Scientist: Let me put both chains down first. The target is the phage tail assembly chaperone protein, TAC, from Bacillota, possibly just one domain of it: MYKEIEVETQEGKKTFPFLATGTTAYRYKQCFHQDLMIALNNMEDTADDQADMTVGDKLAYIMNAQAEKKDMNKLNVESFLEWADQFDGAELFLHMRDFVSMYLGSRQTTSTPKKGVSRPTGK
The starting binder is a 75-residue minibinder: SLKEEIELKIGEIAIKTMEKVAELAKKRSPKLEHIANRIIEKLKEIIAAGDFEALAEFGILSLKMAKKMIKEIFN

Structure prediction before any mutation:
Amino acid sequence: MYKEIEVETQEGKKTFPFLATGTTAYRYKQCFHQDLMIALNNMEDTADDQADMTVGDKLAYIMNAQAEKKDMNKLNVESFLEWADQFDGAELFLHMRDFVSMYLGSRQTTSTPKKGVSRPTGK
Amino acid sequence: SLKEEIELKIGEIAIKTMEKVAELAKKRSPKLEHIANRIIEKLKEIIAAGDFEALAEFGILSLKMAKKMIKEIFN
Repeated sequence: MYKEIEVETQEGKKTFPFLATGTTAYRYKQCFHQDLMIALNNMEDTADDQADMTVGDKLAYIMNAQAEKKDMNKLNVESFLEWADQFDGAELFLHMRDFVSMYLGSRQTTSTPKKGVSRPTGK
Repeated sequence: SLKEEIELKIGEIAIKTMEKVAELAKKRSPKLEHIANRIIEKLKEIIAAGDFEALAEFGILSLKMAKKMIKEIFN
């Protein structure tokens, strides 16, 4: 799933490309050493006050890097922090629903393109 | 509806809590004060749009963020 999203930066509003693919969760884990689905579940769990509230920011970084065709093996926490510094302090958090819905939508598209089942049946 | 009343209440609590965070951050952390004010603005925008499901979702996330911001202000 590909989208361009307008976000506020320190230099004004800019439009950034984001791409969610079947490899998004793998690349998230490779970059941040955390499981994306566990992090999302912990963030949504109202009883869990230890959740990483930057999951959406990190997801946005991976999806931006995928859309820009960056070398995913060179991405790390430091490059994420450098990238995130261009935004107004809360901007990525304010767009979290957009980033999470892109990721979740990409899983549905790759898994169930016709009938809402996890794999298509042949003709 | 009862569901929508609960969703609005979550949003109102999130705004009040984040207003307290902004006040605590004043003169201590301009960065955290700015973040709190941006979150308050977003919650108010969602209320004005009447998207009560979005309000509850972002309200809960905002309450969790407020707890972490308070810890950061006093650490």
Where does the binder sit?

Colleague: Its helices 2 and 3 lie against a target surface with two characters. One part is greasy: M43, M53, F93, L94 and M96. The other is charged: D45, D48, D49 and E91 are acidic, while R97 is basic. From binder helix 2, I35 packs on the target's G89 and A90, I39 on F93, and R38 pairs with D88 and E91. From helix 3, F58, L61 and M65 cover the greasy part, while K64 and K68 reach the loop around D45 to M53. Keep in mind that the structures and the binding changes alike come from a computational model judging predicted interfaces, not from measurements.

Scientist: Start with K64Q, on helix 3. In the parent, K64 hydrogen-bonds to the backbone of the target's N42, M43 and D45 and packs on M53. Does the mutation help or hurt predicted binding?

Colleague: It hurts, so the starting design stays the parent. The model finds no reliable placement for Q64, so its new contacts can't be read. A likely reason is charge: glutamine is polar but lacks lysine's positive charge, which suits a loop rich in aspartates.

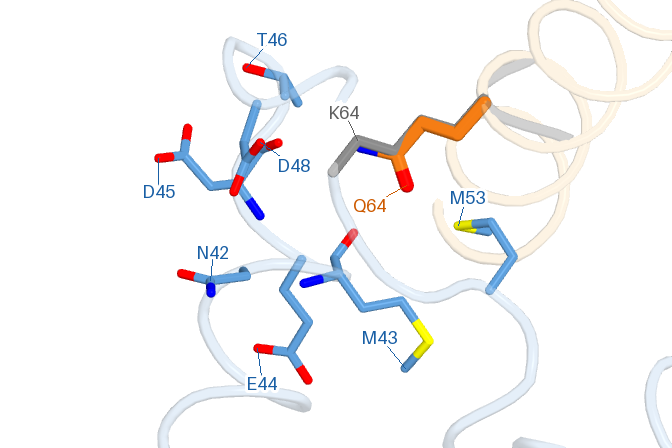
K64Q in close-up, laid onto the parent's pose, with the old side chain gray, the new one orange, and the target's N42, M43, E44, D45, T46, D48 and M53 blue. Dashes in these pictures mark polar contacts in a single prediction; the text follows the consensus of the predictions, so the two can differ.

Scientist: Now I35M, on helix 2, where I35 packs on the target's G89 and A90. Is it an upgrade?

Colleague: Yes, a predicted upgrade, and this mutant becomes the parent. M35 packs on the same two residues, G89 and A90. Methionine's longer, flexible side chain may simply cover these small residues better, though the contact list alone doesn't show a difference.

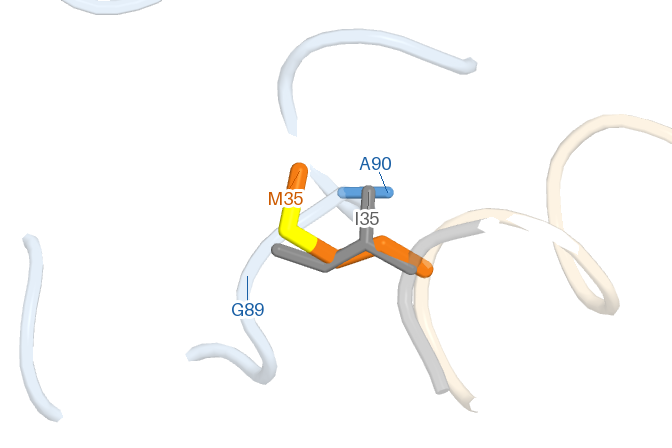
I35M in close-up, with the target's G89 and A90.

Scientist: Try K64Q again, now beside M35. K64 hydrogen-bonds to the backbone of the target's N42, M43, D45 and D48, and still packs on M53. Stronger binder, weaker binder, or no change?

Colleague: Weaker binder, by prediction, so the parent keeps K64. Once more Q64 has no placement worth trusting. The loss of positive charge near D45 and D48 remains the plausible explanation, and the new neighbor at 35 doesn't rescue it.

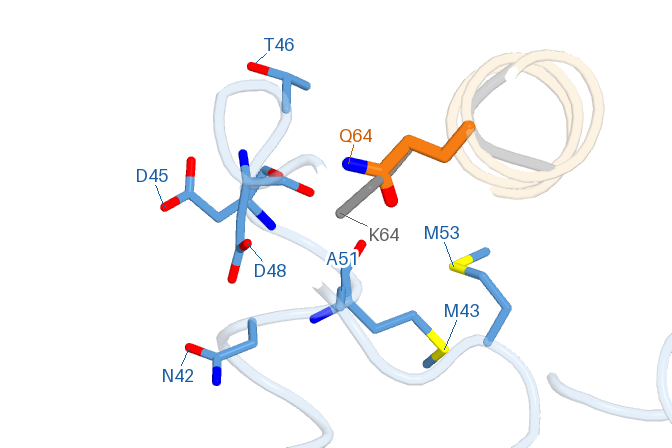
K64Q in close-up beside M35, laid onto the parent's pose, with the target's N42, M43, D45, T46, D48, A51 and M53.

Scientist: What about F58L? F58 is on helix 3 and packs on the target's F93 and L94. Would the mutation be a step backward?

Colleague: No, it's more like standing still in predicted binding, and the parent is unchanged. L58 packs on the same F93 and L94. Both side chains are hydrophobic, which is probably what this spot mainly asks for.

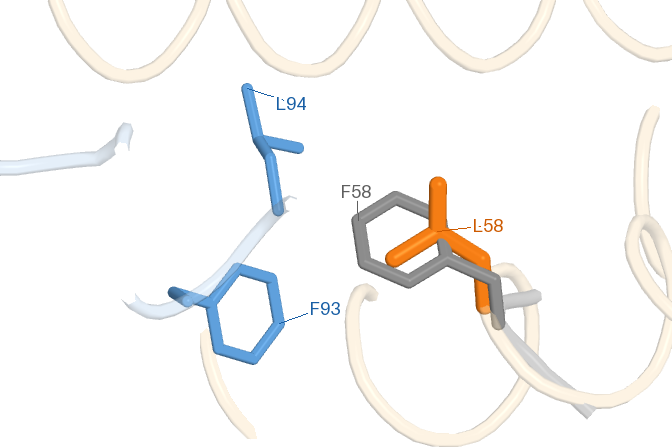
F58L in close-up, with the target's F93 and L94.

Scientist: Next, a triple mutant: I39M + D51Q + K64H. I39, on helix 2, packs on the target's F93. D51, in the loop between helices 2 and 3, forms a salt bridge with R97. K64 has its backbone hydrogen bonds to N42, M43, D45 and D48, plus M53. Does the set help or hurt?

Colleague: It hurts, and the predicted loss is large. The parent stays. None of the three new side chains gets a dependable position. D51Q gives up a negative charge facing R97, which may contribute, but the mutations came together, so the blame can't be divided.

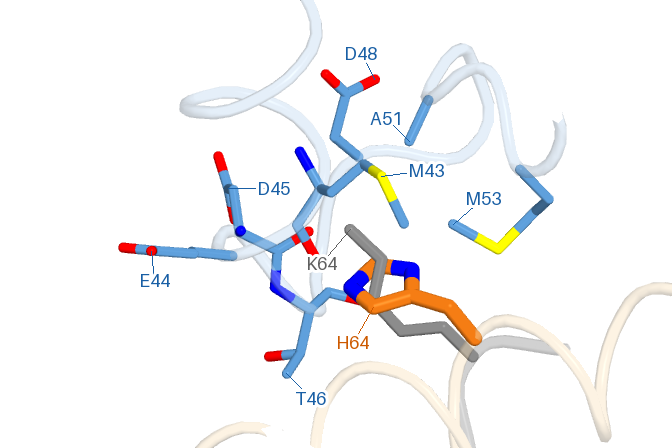
K64H from the triple mutant in close-up, with the target's M43, E44, D45, T46, D48, A51 and M53.

Scientist: Then L61Y. L61 sits mid-helix 3 and packs on the target's M43, M53 and F93. Is tyrosine an upgrade?

Colleague: Yes, the model expects tighter binding, and the parent now carries M35 and Y61. Y61 packs on M43, F93 and M96 and hydrogen-bonds to E44, while its packing on M53 goes. Nearby, K64 starts packing on M43 but loses its hydrogen bond to that residue's backbone. Tyrosine probably suits the spot because it's both aromatic and polar, with greasy neighbors and an acidic one in reach.

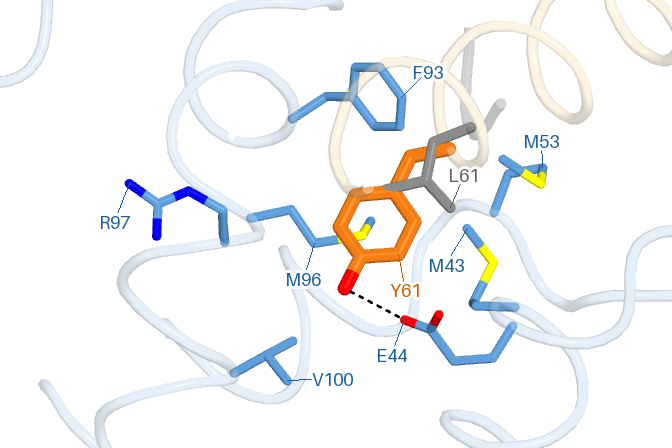
L61Y in close-up, with the target's M43, E44, M53, F93, M96, R97 and V100.

Scientist: Right beside it is S62, which only grazes the target's F93. Sort S62A into one of three bins: stronger, weaker, or no change.

Colleague: Weaker binder, and by a wide predicted margin. The parent keeps S62. A62 has no trustworthy pose, and so slight a contact with F93 doesn't account for so large a drop. The contacts leave this one unexplained.

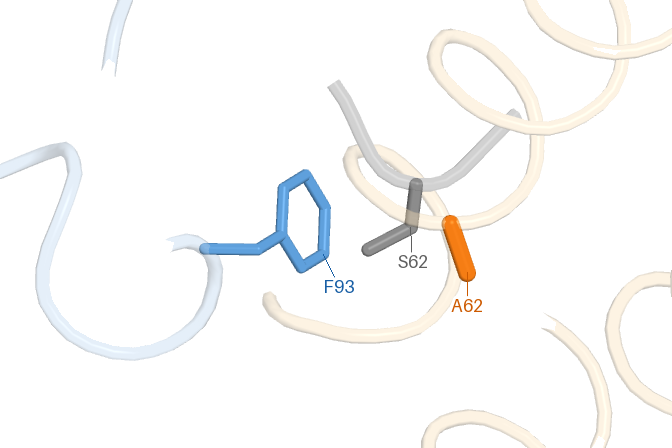
S62A in close-up, with the target's F93.

Scientist: And E57S? E57, on helix 3, packs on the target's R97. Would losing the glutamate be a step backward?

Colleague: Not by these predictions; binding stays about level, and the parent doesn't change. S57 still packs on R97 and hydrogen-bonds to it. That remaining polar contact may make up for the lost negative charge.

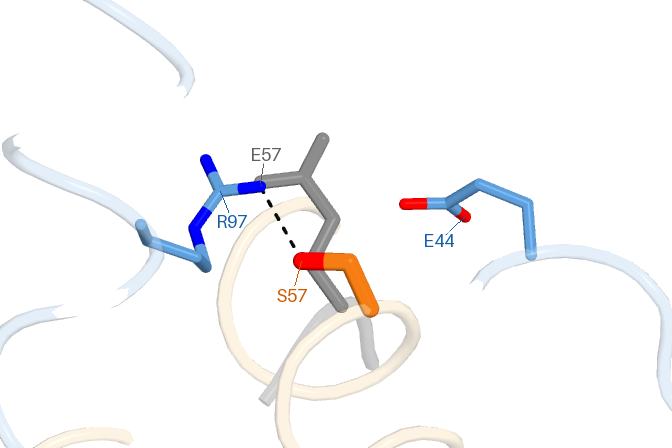
E57S in close-up, with the target's E44 and R97.

Scientist: Another triple on helix 3: A54K + F58D + K71R. A54 packs on the target's R97, F58 packs on F93 and L94, and K71 just brushes D49. Help or hurt?

Colleague: Hurt, with a large predicted loss, so the parent stands. None of the new residues is placed with any certainty. F58D is a natural suspect, since it puts a charge where a hydrophobic side chain met F93 and L94, but the three weren't separated.

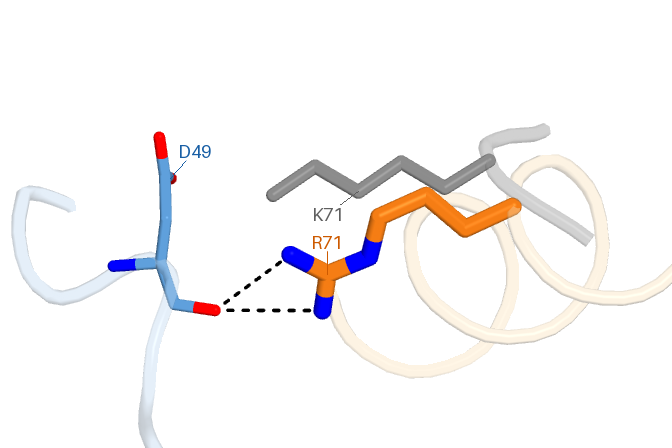
K71R from the triple mutant in close-up, with the target's D49.

Scientist: Now E53K, near the start of helix 3. E53 has no lasting contact with the target. Is the mutation an upgrade?

Colleague: Yes, a predicted upgrade, and K53 joins M35 and Y61 in the parent. K53 makes no steady target contact either, so the contacts don't explain the gain. The swap from negative to positive could act at longer range, but that's only a possibility.

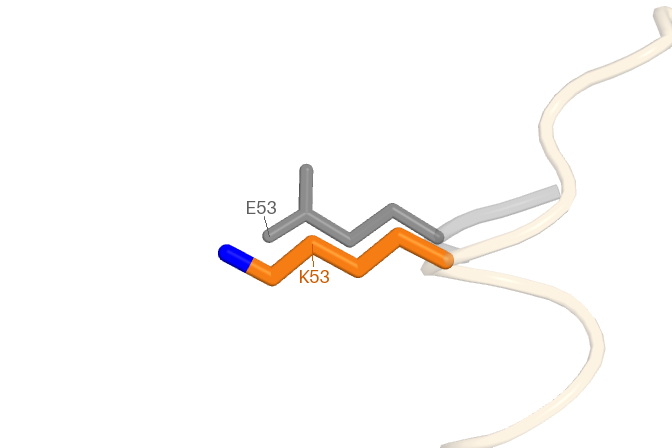
E53K in close-up, with no target residue near enough to be drawn.

Scientist: Here's I47K + I60Q + K64Q. I47, late in helix 2, touches nothing on the target. I60, on helix 3, packs on T46. K64 hydrogen-bonds to the backbone of N42, D45 and D48 and packs on M43 and M53. Which bin?

Colleague: No change in predicted binding, and the parent stays. K47 is still free of the target, and Q60 only skims E44 and T46. Q64 keeps backbone hydrogen bonds to D45 and D48 and packs on T46 and M53, while F58 gains packing on R97. Since K64Q alone was predicted to weaken the binder twice, the other two mutations may be offsetting it, but this mutant can't prove that.

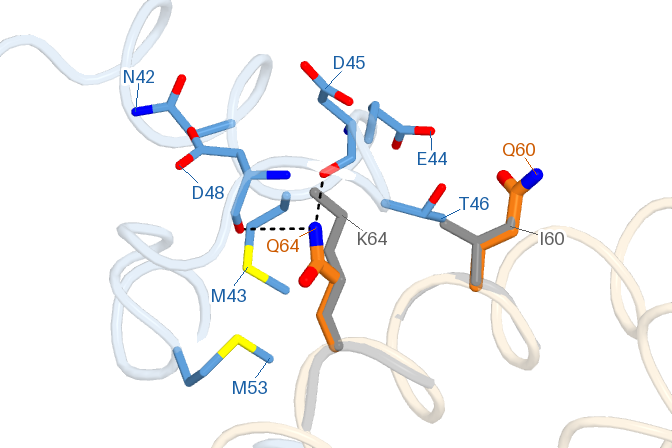
K64Q and I60Q in close-up, with the old binder laid onto the new pose and the target's N42, M43, E44, D45, T46, D48 and M53.

Scientist: Suppose position 61 goes back to leucine: Y61L. Y61 packs on the target's M43, E44, F93 and M96 and hydrogen-bonds to E44. Is that a step backward?

Colleague: Yes, predicted binding worsens a great deal, so Y61 stays in the parent. L61 keeps only M43 and F93. D51 regains a salt bridge with R97, while M35 loses its packing on G89. The likely reason mirrors L61Y: leucine has neither the aromatic ring nor the polar group.

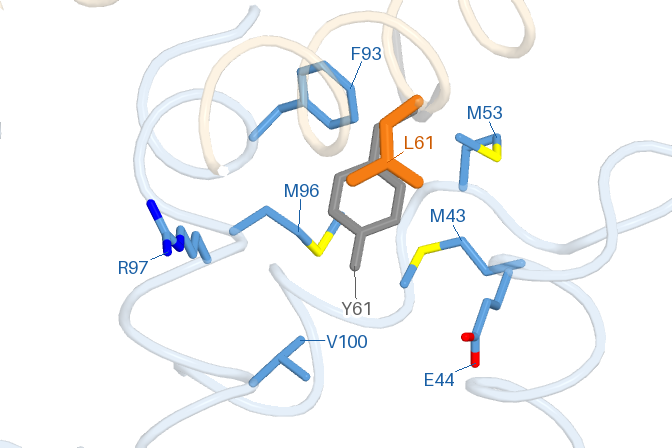
Y61L in close-up, with the target's M43, E44, M53, F93, M96, R97 and V100.

Scientist: Take I47K + I60Q once more, this time with A66G. I47 and A66, the latter on helix 3, have no steady target contact, and I60 packs on T46. Help or hurt?

Colleague: Help, by prediction. The parent now adds K47, Q60 and G66. Yet none of the three new residues holds a steady contact with the target, and Q60 gives up T46. The contacts don't explain the gain, and it belongs to the set, not to any one mutation.

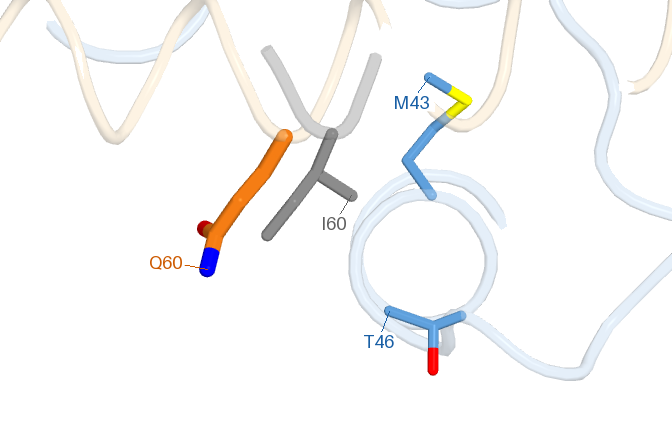
I60Q from the triple mutant in close-up, with the target's M43 and T46.

Scientist: Does that new background make K64Q an upgrade? K64 now packs on the target's M43, A51 and M53 and hydrogen-bonds to the backbone of D45 and D48.

Colleague: No, a predicted downgrade, so K64 stays in the parent. This time Q64 can be placed: it hydrogen-bonds to the backbone of N42 and D45 and packs on M53, but loses M43, A51 and D48. Glutamine can still make polar contacts here, so the missing charge and shorter reach are the likelier cost.

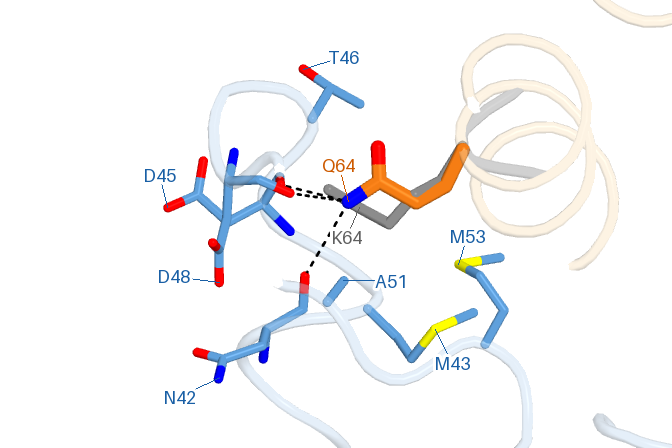
K64Q in close-up in the newer background, with the target's N42, M43, D45, T46, D48, A51 and M53.

Scientist: And S62A in this background, where S62 still barely meets the target's F93? Stronger, weaker, or no change?

Colleague: Weaker binder, again by a large predicted margin, and the parent keeps its serine. A62 can't be placed reliably. The result repeats, but the contacts still offer no reason for it.

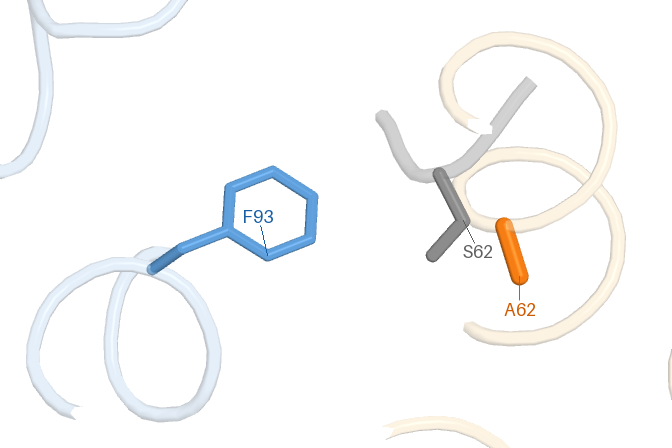
S62A in close-up in the newer background, with the target's F93.

Scientist: What of L63I, next door on helix 3? L63 has no steady contact with the target. Would it be a step backward?

Colleague: No, predicted binding hardly moves, and the parent is kept. I63 doesn't reach the target either. Y61 picks up packing on M43 and K64 on T46, without a visible benefit. Leucine and isoleucine are alike in size and greasiness, which fits a neutral result.

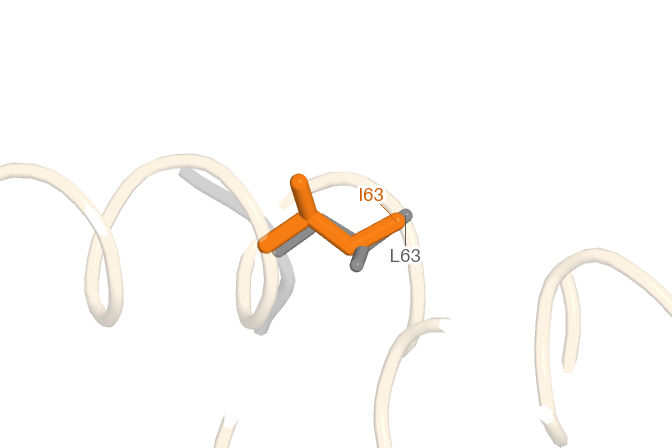
L63I in close-up, with no target residue near enough to be drawn.

Scientist: So which design comes out best overall?

Colleague: The parent carrying I35M, L61Y, E53K, I47K, I60Q and A66G. It's predicted to bind far more strongly than the starting design, though whether it really binds is unknown. Its sequence is: SLKEEIELKIGEIAIKTMEKVAELAKKRSPKLEHMANRIIEKLKEIKAAGDFKALAEFGQYSLKMGKKMIKEIFN

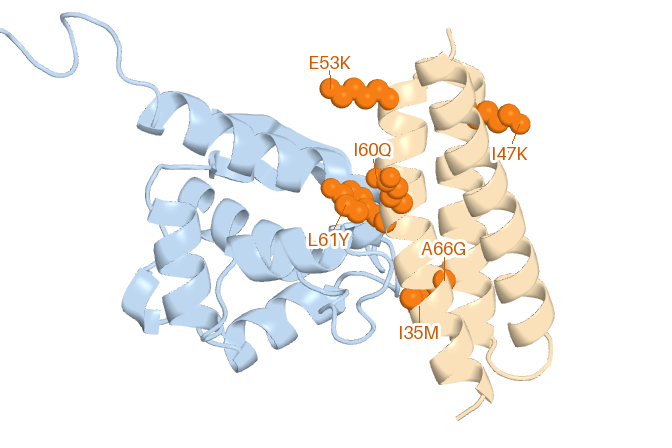
The whole final complex, with the target pale blue, the binder pale orange, and the side chains that differ from the start shown as orange spheres.

Scientist: What does this target want from a binder, then?

Colleague: The predictions favor a greasy core with charges around it. Position 61 wants tyrosine over leucine, against F93 and M96. Position 58 wants a hydrophobic residue, phenylalanine or leucine, on F93 and L94; aspartate there appeared only in a triple mutant that did badly. Position 35 favors methionine over isoleucine on G89 and A90.

Around that core, position 64 wants lysine for the loop from M43 to M53: glutamine alone is predicted to be worse in three backgrounds. In the final model, R38 pairs with E91, K71 with D49, and E57 with R97, although serine at 57 does about as well.

Keep S62, even without a clear reason. Away from direct contact, K53 is favored on its own, while K47, Q60 and G66 are supported only as a group. The main things to avoid are removing the charge at 64, trimming the aromatic at 61, and changing S62 to alanine because it seems idle.